Sequence changes in a designed minibinder against the heat shock protein HslJ

The target was the heat shock protein HslJ from Paracoccus, in a sequence that may represent one domain of it. All structures and binding effects described here were computed; none was measured in the laboratory.

Target sequence: MRLRLSLAALPLVLLAACGAPGGGSQFLAPGASYTVTQIDGRPAPEGVTLEVTETGRIAGQAPCNRYFATLAPTATGIEISAPGVTRMACLDRERTAAETAFLAALEGPRTVLPGTAPGQLALREGNRTRLLLVRAQ

The starting design was a minibinder of 86 residues.

Starting binder sequence: MKRLIEILRKNGIDVFFSDKKAEEYDKYFSESDVLSIVREIKKRREEAYSFEVENSQGVIFEAFVMMKDGKPGVYALFRIRRRRRR

Computed backbone of the complex, before any changes:
Amino acid sequence: MRLRLSLAALPLVLLAACGAPGGGSQFLAPGASYTVTQIDGRPAPEGVTLEVTETGRIAGQAPCNRYFATLAPTATGIEISAPGVTRMACLDRERTAAETAFLAALEGPRTVLPGTAPGQLALREGNRTRLLLVRAQ
Amino acid sequence: MKRLIEILRKNGIDVFFSDKKAEEYDKYFSESDVLSIVREIKKRREEAYSFEVENSQGVIFEAFVMMKDGKPGVYALFRIRRRRRR
Repeated sequence: MRLRLSLAALPLVLLAACGAPGGGSQFLAPGASYTVTQIDGRPAPEGVTLEVTETGRIAGQAPCNRYFATLAPTATGIEISAPGVTRMACLDRERTAAETAFLAALEGPRTVLPGTAPGQLALREGNRTRLLLVRAQ
Repeated sequence: MKRLIEILRKNGIDVFFSDKKAEEYDKYFSESDVLSIVREIKKRREEAYSFEVENSQGVIFEAFVMMKDGKPGVYALFRIRRRRRR
């Protein structure tokens, strides 16, 4: 009596992209820290930051307040969602407007591309750069 | 119930992060660490704020607290990676 063993061949030929994973999320791994230099193409106030504090979490300094949000990798980049923000007094109308713009530019699906300068990173919505970042020391 | 959540709630502080996160965080805080969190929250009067808390092992967390219906609640608590000076 001959027993035929079915060979479960897993046809696994995944095209591996050398040097560039599919969404740029590797630039936003835990421990990554950035200064935000532009919000929707306008210069950001000094001191605006974005840090990846743990898997799935970002936090930092918005123009006036501290913030946190959820960070998830996607096939095309990342999605930032569910932001929480402190509500400290902000006496500067320009910083208040910049904070509103920053939080609007932050939340949502983004593609992640390196910029032209070393350590520069663009978070984009389509062809629109919503945030421009520079790796912090 | 976890010690972190139990102590916070006993002191009139709501907790809005998941049970899984609560279990994870509980292993980082002694009772005295949680009581220092309680003391900080009780002295603050802001509607929404954050602060850093360092545990006995030097691990730094950031806590986000908001007032809802006259009661403080911890909405997020997560590890931060920078060293605290002093």

In its modelled pose, the binder laid strands 1, 2 and 3 and the loop after them against the target, with helix 2 at one edge. Binder F64, on strand 2, covered target R66, Y67, F68 and T86, while binder E62, on the same strand, formed a salt bridge with target R66. Binder A48, on strand 1, lay against target T86 and R87 and shared a backbone-to-backbone hydrogen bond with R87. Binder A76, on strand 3, rested on target F68, and binder F78, in the loop, covered T53, R57, A59 and F68. On helix 2, binder K21 formed a salt bridge with target E54, while binder E24 brought a like charge close to it. Each mutant below was compared with the reference, meaning the best design so far, and replaced it only if predicted to bind better.

1. The first mutant carried A76→L. A76 sat on strand 3 of the binder, where its small side chain rested on target F68. The mutation was predicted to hurt binding to the target severely, and the starting design remained the reference. No reliable placement of the mutant on the target was obtained, so its contacts could not be read. Leucine is much bulkier than alanine, and there was possibly no room for it against F68.

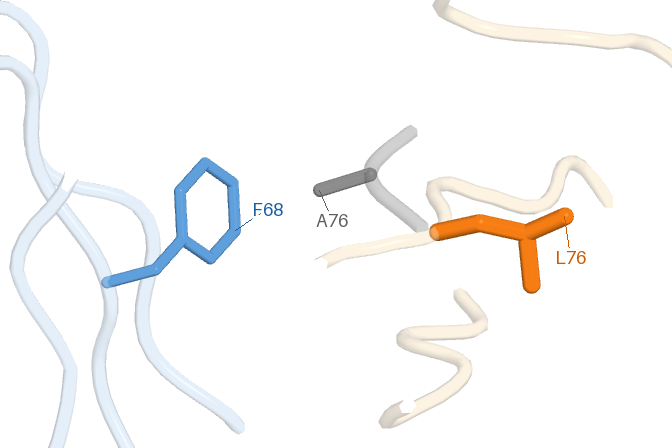
Close-up of A76→L laid onto the earlier design's pose, with the old side chain in gray, the new one in orange and target F68 in blue. Here and below, any dashes link polar atoms that lie close in one sampled model; the text follows the consensus of the predictions, so the two can differ.

2. The second mutant combined E47→D/M66→E. Binder E47, in a loop, made only slight contact with target R87, and binder M66, on strand 2, lightly touched target G84 and V85. The double mutant was predicted to stick to the target far worse than the reference, which was kept. The model gave no dependable pose. E47→D preserved the negative charge, whereas M66→E put a charge in place of a hydrophobic side chain; the latter may have mattered more, but the two were not separated.

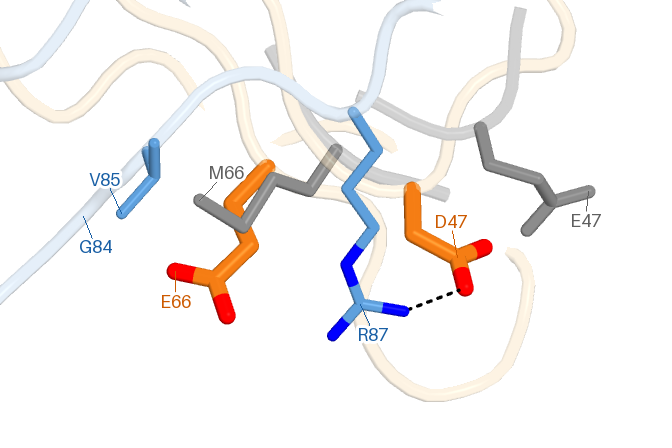
Close-up of E47→D and M66→E, with target G84, V85 and R87.

3. The next mutation, L77→F, lay in the loop that follows strand 3 of the binder. L77 had no lasting contact with the target. The predicted change in binding was a decrease, and a large one, so the reference stood. The position of the mutant on the target could not be modelled with confidence. With no contact at L77 to lose, the interface offered no explanation for the result.

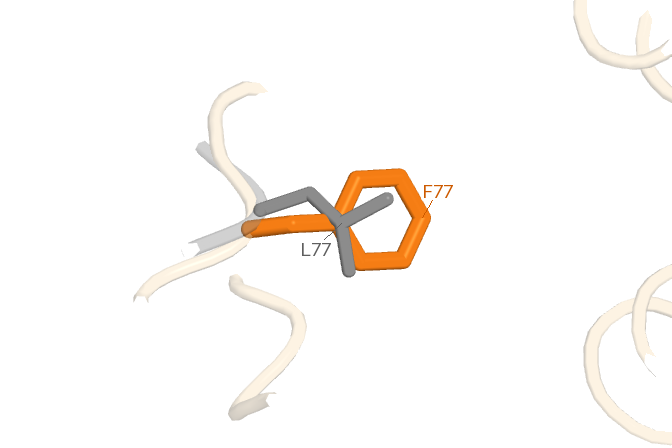
Close-up of L77→F laid onto the earlier design's pose, where no target residue is close enough to be drawn.

4. The mutant A48→S/E62→N changed two strand residues of the binder. A48 packed against target T86 and R87 and held the backbone hydrogen bond with R87; E62 formed the salt bridge with target R66. Binding was expected to be far weaker than the reference's, and the mutant was set aside. Its pose was too uncertain to interpret. Asparagine is uncharged and cannot replace the salt bridge to R66, which may have contributed, although the share of A48→S remained unknown.

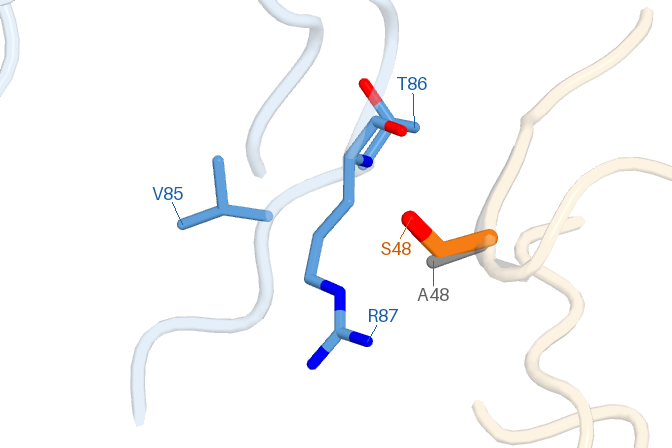
Close-up of A48→S laid onto the earlier design's pose, with target V85, T86 and R87.

5. Y75→H was made on strand 3 of the binder, next to A76. Y75 had no steady contact with the target. The mutation was predicted to help binding, and the Y75→H design became the new reference. H75 made a slight contact with target F68. Histidine is also aromatic and could plausibly sit beside the phenylalanine ring, but so small a contact explained the gain only in part.

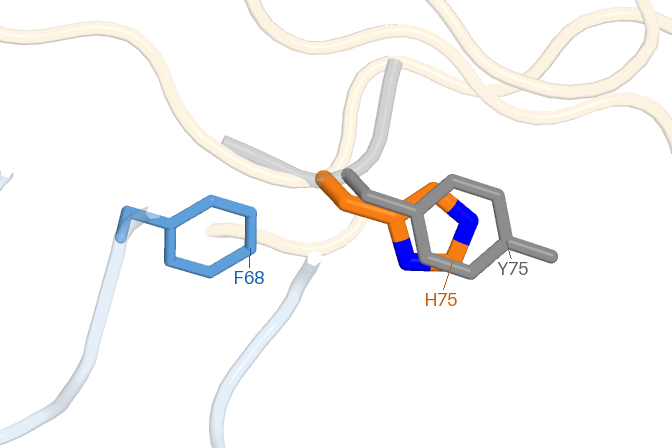
Close-up of Y75→H, with target F68.

6. The mutant A48→H/E62→Q returned to the two strand positions, now in the Y75→H background. A48 still lay on target T86 and R87 with its backbone hydrogen bond to R87, and E62 still paired with target R66. The mutant was predicted to stick to the target far worse than the reference, which was retained. No trustworthy pose emerged. Glutamine, nearly the size of glutamate, lacks the charge needed to pair with R66; histidine is much larger than alanine. Either change could have done the damage.

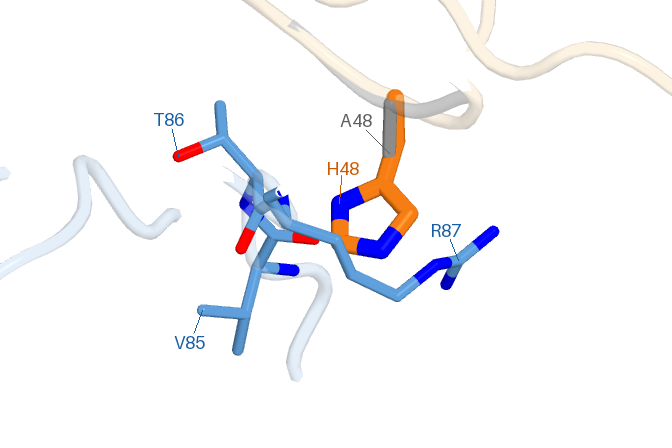
Close-up of A48→H laid onto the earlier design's pose, with target V85, T86 and R87.

7. K21→E/F78→P joined a helix 2 mutation to one in the loop. K21 formed a salt bridge with target E54, and F78 covered target T53, R57, A59 and F68. The predicted change in binding was an increase, and the double mutant became the reference. E21 formed a salt bridge with target R57, though it also lay near the like-charged E54. P78 kept contact with T53 and A59 only. Elsewhere, H75 now packed against F68, while binder E46 lost its contact with target M88. The new charge pair with R57 was a plausible source of the gain, but the two mutations could not be judged apart.

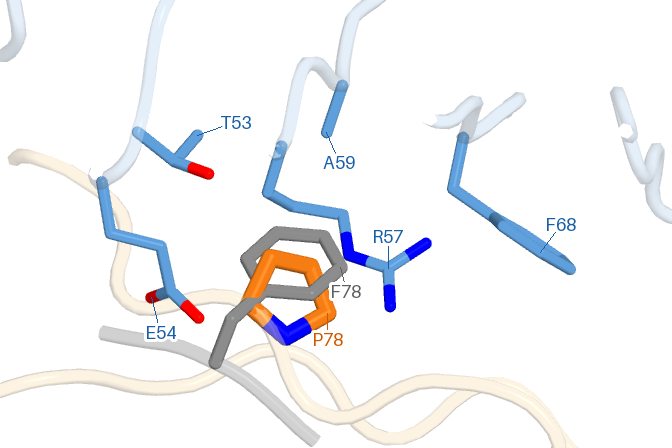
Close-up of F78→P, with target T53, E54, R57, A59 and F68.

8. The triple mutant D33→E/L77→F/I80→L altered helix 3 and the loop after strand 3. Neither D33 nor L77 had a steady contact with the target, and I80 only grazed target T53. Binding was expected to be stronger than the reference's, and all three mutations were carried forward. F77 made slight contact with target E54, L80 brushed E51 and R66, and binder R81 now packed against G31. E33 still touched nothing steadily. These extra contacts may have helped, but no single mutation could be credited. L77→F, tried alone in the starting design, had been predicted to be harmful, so its effect seemed to depend on its surroundings.

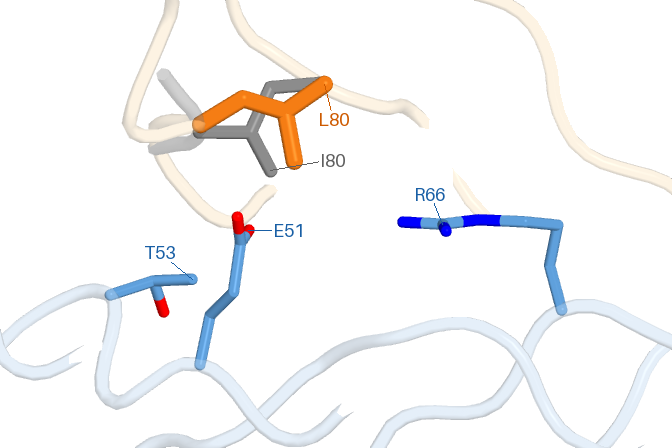
Close-up of I80→L, with target E51, T53 and R66.

9. E21→S replaced the helix 2 glutamate that paired with target R57 and lay near the like-charged target E54. The mutation was predicted to leave binding essentially unchanged, and the reference was not replaced. S21 only grazed E54. Binder Y25 lost a hydrogen bond to E54, and P78 lost its contact with A59. Removing the repulsion between E21 and E54 may have offset the loss of the salt bridge with R57.

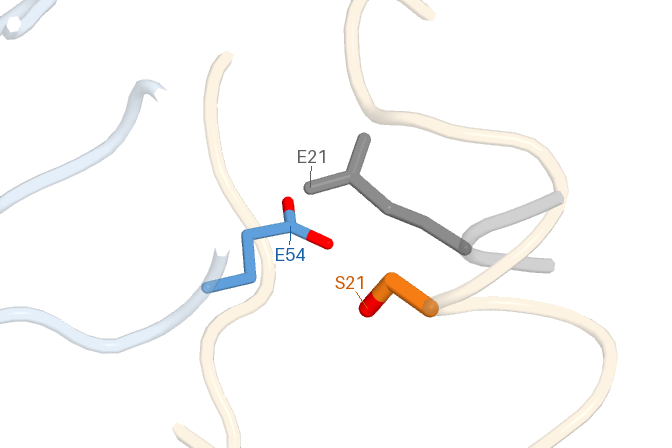
Close-up of E21→S with the old binder laid onto the new pose, showing target E54.

10. A76→L was tested again, now in a background carrying the changes at positions 21, 33, 75, 77, 78 and 80. A76 still rested on target F68. The mutant was predicted to stick to the target far worse than the reference, so alanine was kept. Once more the pose could not be trusted. The result matched that in the starting design and was consistent with a lack of space for a larger side chain at this point.

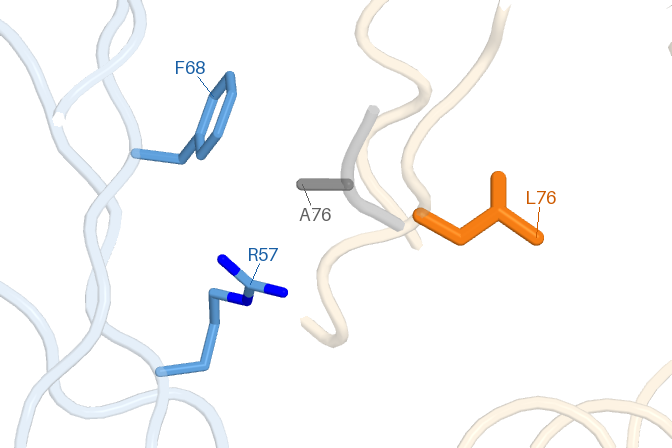
Close-up of A76→L laid onto the earlier design's pose, with target R57 and F68.

11. A48→S was then made without a partner. A48 packed against target T86 and R87 and held the backbone hydrogen bond with R87. The predicted change in binding was a large decrease, and the reference stayed in place. Here the contacts could be read: S48 still lay on T86 and R87, and its side chain formed a hydrogen bond to the backbone of V85, but the backbone bond with R87 was no longer present. Binder R84 also packed against target R66, bringing two positive charges together. The lost bond and this repulsion may have contributed, yet they hardly accounted for so large a drop.

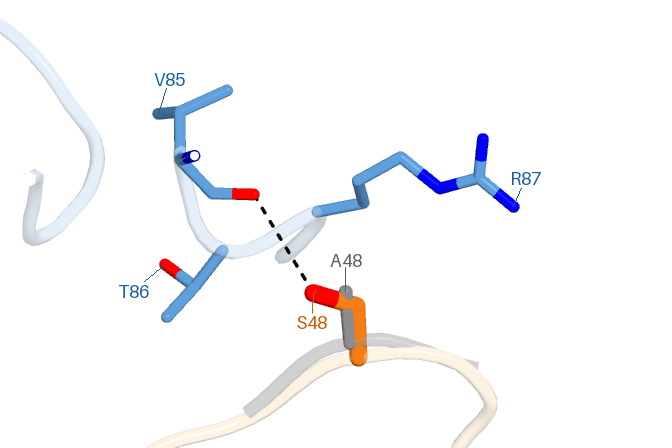
Close-up of A48→S, with target V85, T86 and R87.

12. Y25→K lay on helix 2 of the binder, where Y25 made a hydrogen bond to target E54. Binding was expected to be stronger than the reference's, and the mutant became the new reference. K25 formed a salt bridge with E54. A positive charge suits this acidic residue, and the charge pair probably served better than the tyrosine's neutral hydrogen bond.

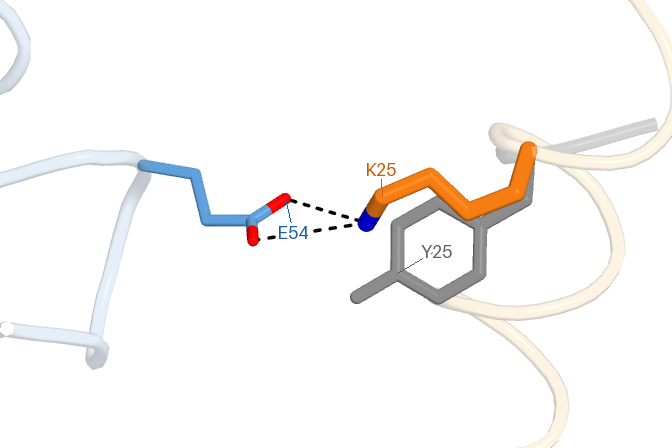
Close-up of Y25→K, with target E54.

13. F64→L changed the strand 2 residue that covered target R66, Y67, F68 and T86. The mutation was predicted to hurt binding badly, and F64 was retained. No confident pose was available to show which contacts survived. Leucine is hydrophobic but smaller and not aromatic, so it probably could not cover the same surface.

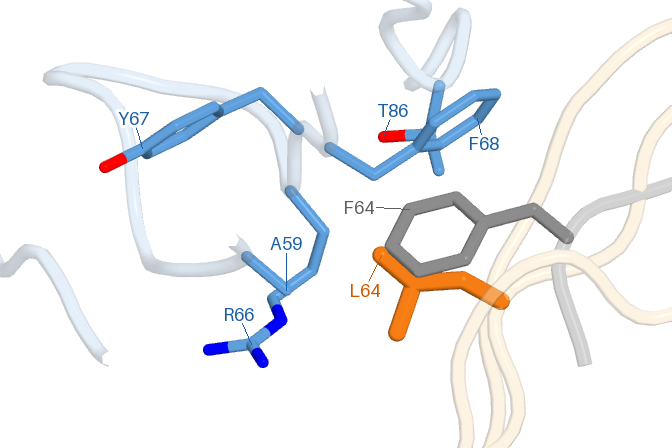
Close-up of F64→L, with target A59, R66, Y67, F68 and T86.

14. The mutant E21→R/F77→M combined helix 2 with the loop. E21 formed the salt bridge with target R57 and lay near E54; F77 made slight contact with E54. The mutant was predicted to stick to the target far worse than the reference, which was kept. Its placement was unreliable. Arginine would give up the pairing with R57, but the starting design had also carried a positive residue at position 21, so charge alone did not explain the result.

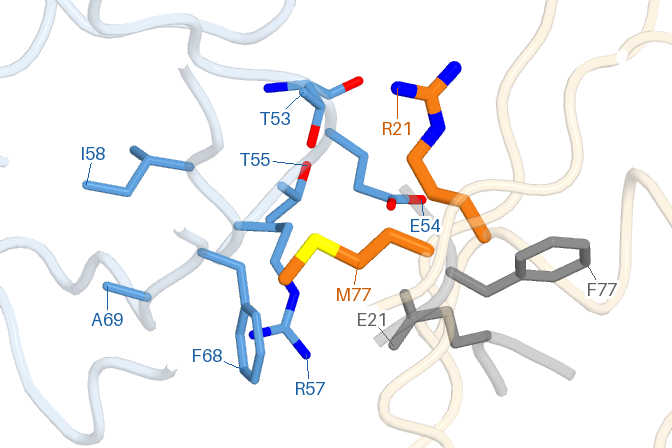
Close-up of E21→R and F77→M laid onto the earlier design's pose, with target T53, E54, T55, R57, I58, F68 and A69.

15. E62→F tested the strand 2 glutamate by itself. E62 formed the salt bridge with target R66. The predicted change in binding was a large decrease, and glutamate was kept. The mutant had no dependable pose. Phenylalanine carries no charge and could not form the salt bridge, which was the likeliest reason for the loss.

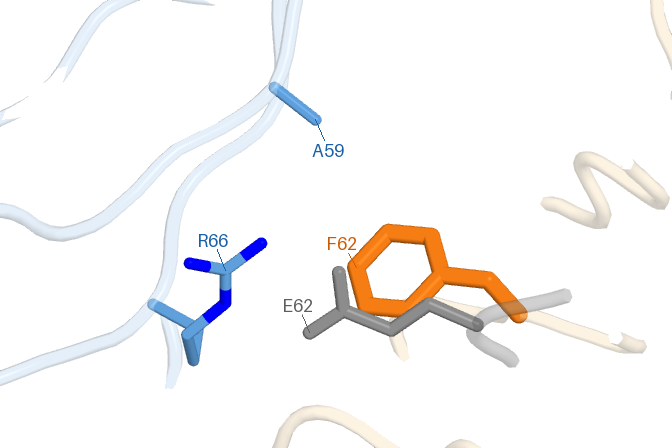
Close-up of E62→F laid onto the earlier design's pose, with target A59 and R66.

16. K25→P/A48→D changed helix 2 and strand 1 together. K25 formed the salt bridge with target E54, and A48 held its packing and backbone hydrogen bond at T86 and R87. Binding was expected to be far weaker than the reference's, and the mutant was rejected. No reliable pose was found. Proline tends to disrupt helices and cannot pair with E54, but the contribution of A48→D could not be separated from it.

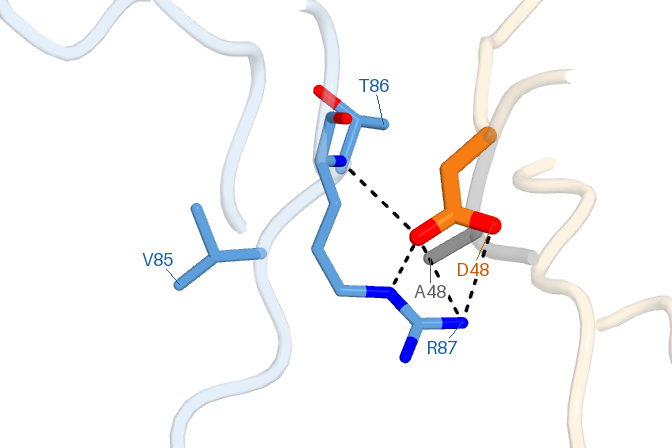
Close-up of A48→D, with target V85, T86 and R87.

The best design overall was therefore the Y25→K mutant of trial 12, which carried K21→E, Y25→K, D33→E, Y75→H, L77→F, F78→P and I80→L. It was predicted to bind far better than the starting design.

Best binder sequence: MKRLIEILRKNGIDVFFSDKEAEEKDKYFSESEVLSIVREIKKRREEAYSFEVENSQGVIFEAFVMMKDGKPGVHAFPRLRRRRRR

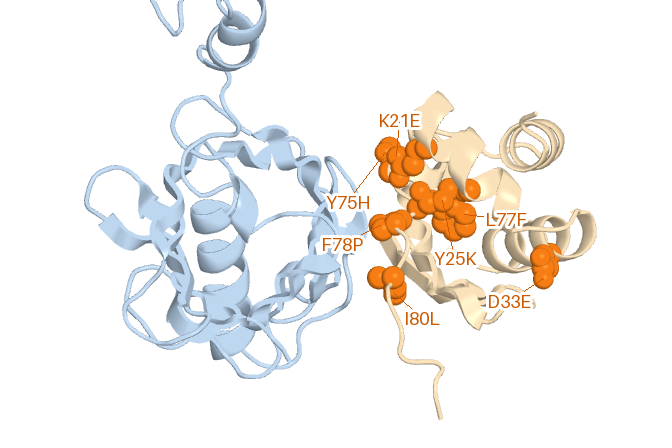
The whole complex, with the target in pale blue, the binder in pale orange and the side chains that differ from the start as orange spheres.

Taken together, the predictions favored a binder that matches the target's charges at the edge and fits closely around F68. Position 64 called for a broad aromatic side chain over R66, Y67, F68 and T86; leucine, the only substitute tried, did not suffice. Position 62 needed a negative charge opposite R66. Phenylalanine failed there alone, while the neutral amides failed only alongside changes at A48. Positions 48 and 76 favored small alanine: serine at 48 and leucine at 76 were each predicted to be harmful on their own. On helix 2, lysine at position 25 suited E54. Position 21 was more tolerant, since glutamate and serine were predicted to be about equal, and the failure of arginine there was tied to F77→M. Histidine at position 75 was favored beside F68. Proline at 78 and the changes at 33, 77 and 80 were favored only in combination, so their separate values remain open. A hydrophobic residue at 66 seems prudent near F68 and G84, though glutamate was tested there only together with E47→D. The main things to avoid were added bulk at 76, loss of the charge at 62 and any replacement of A48 without strong reason.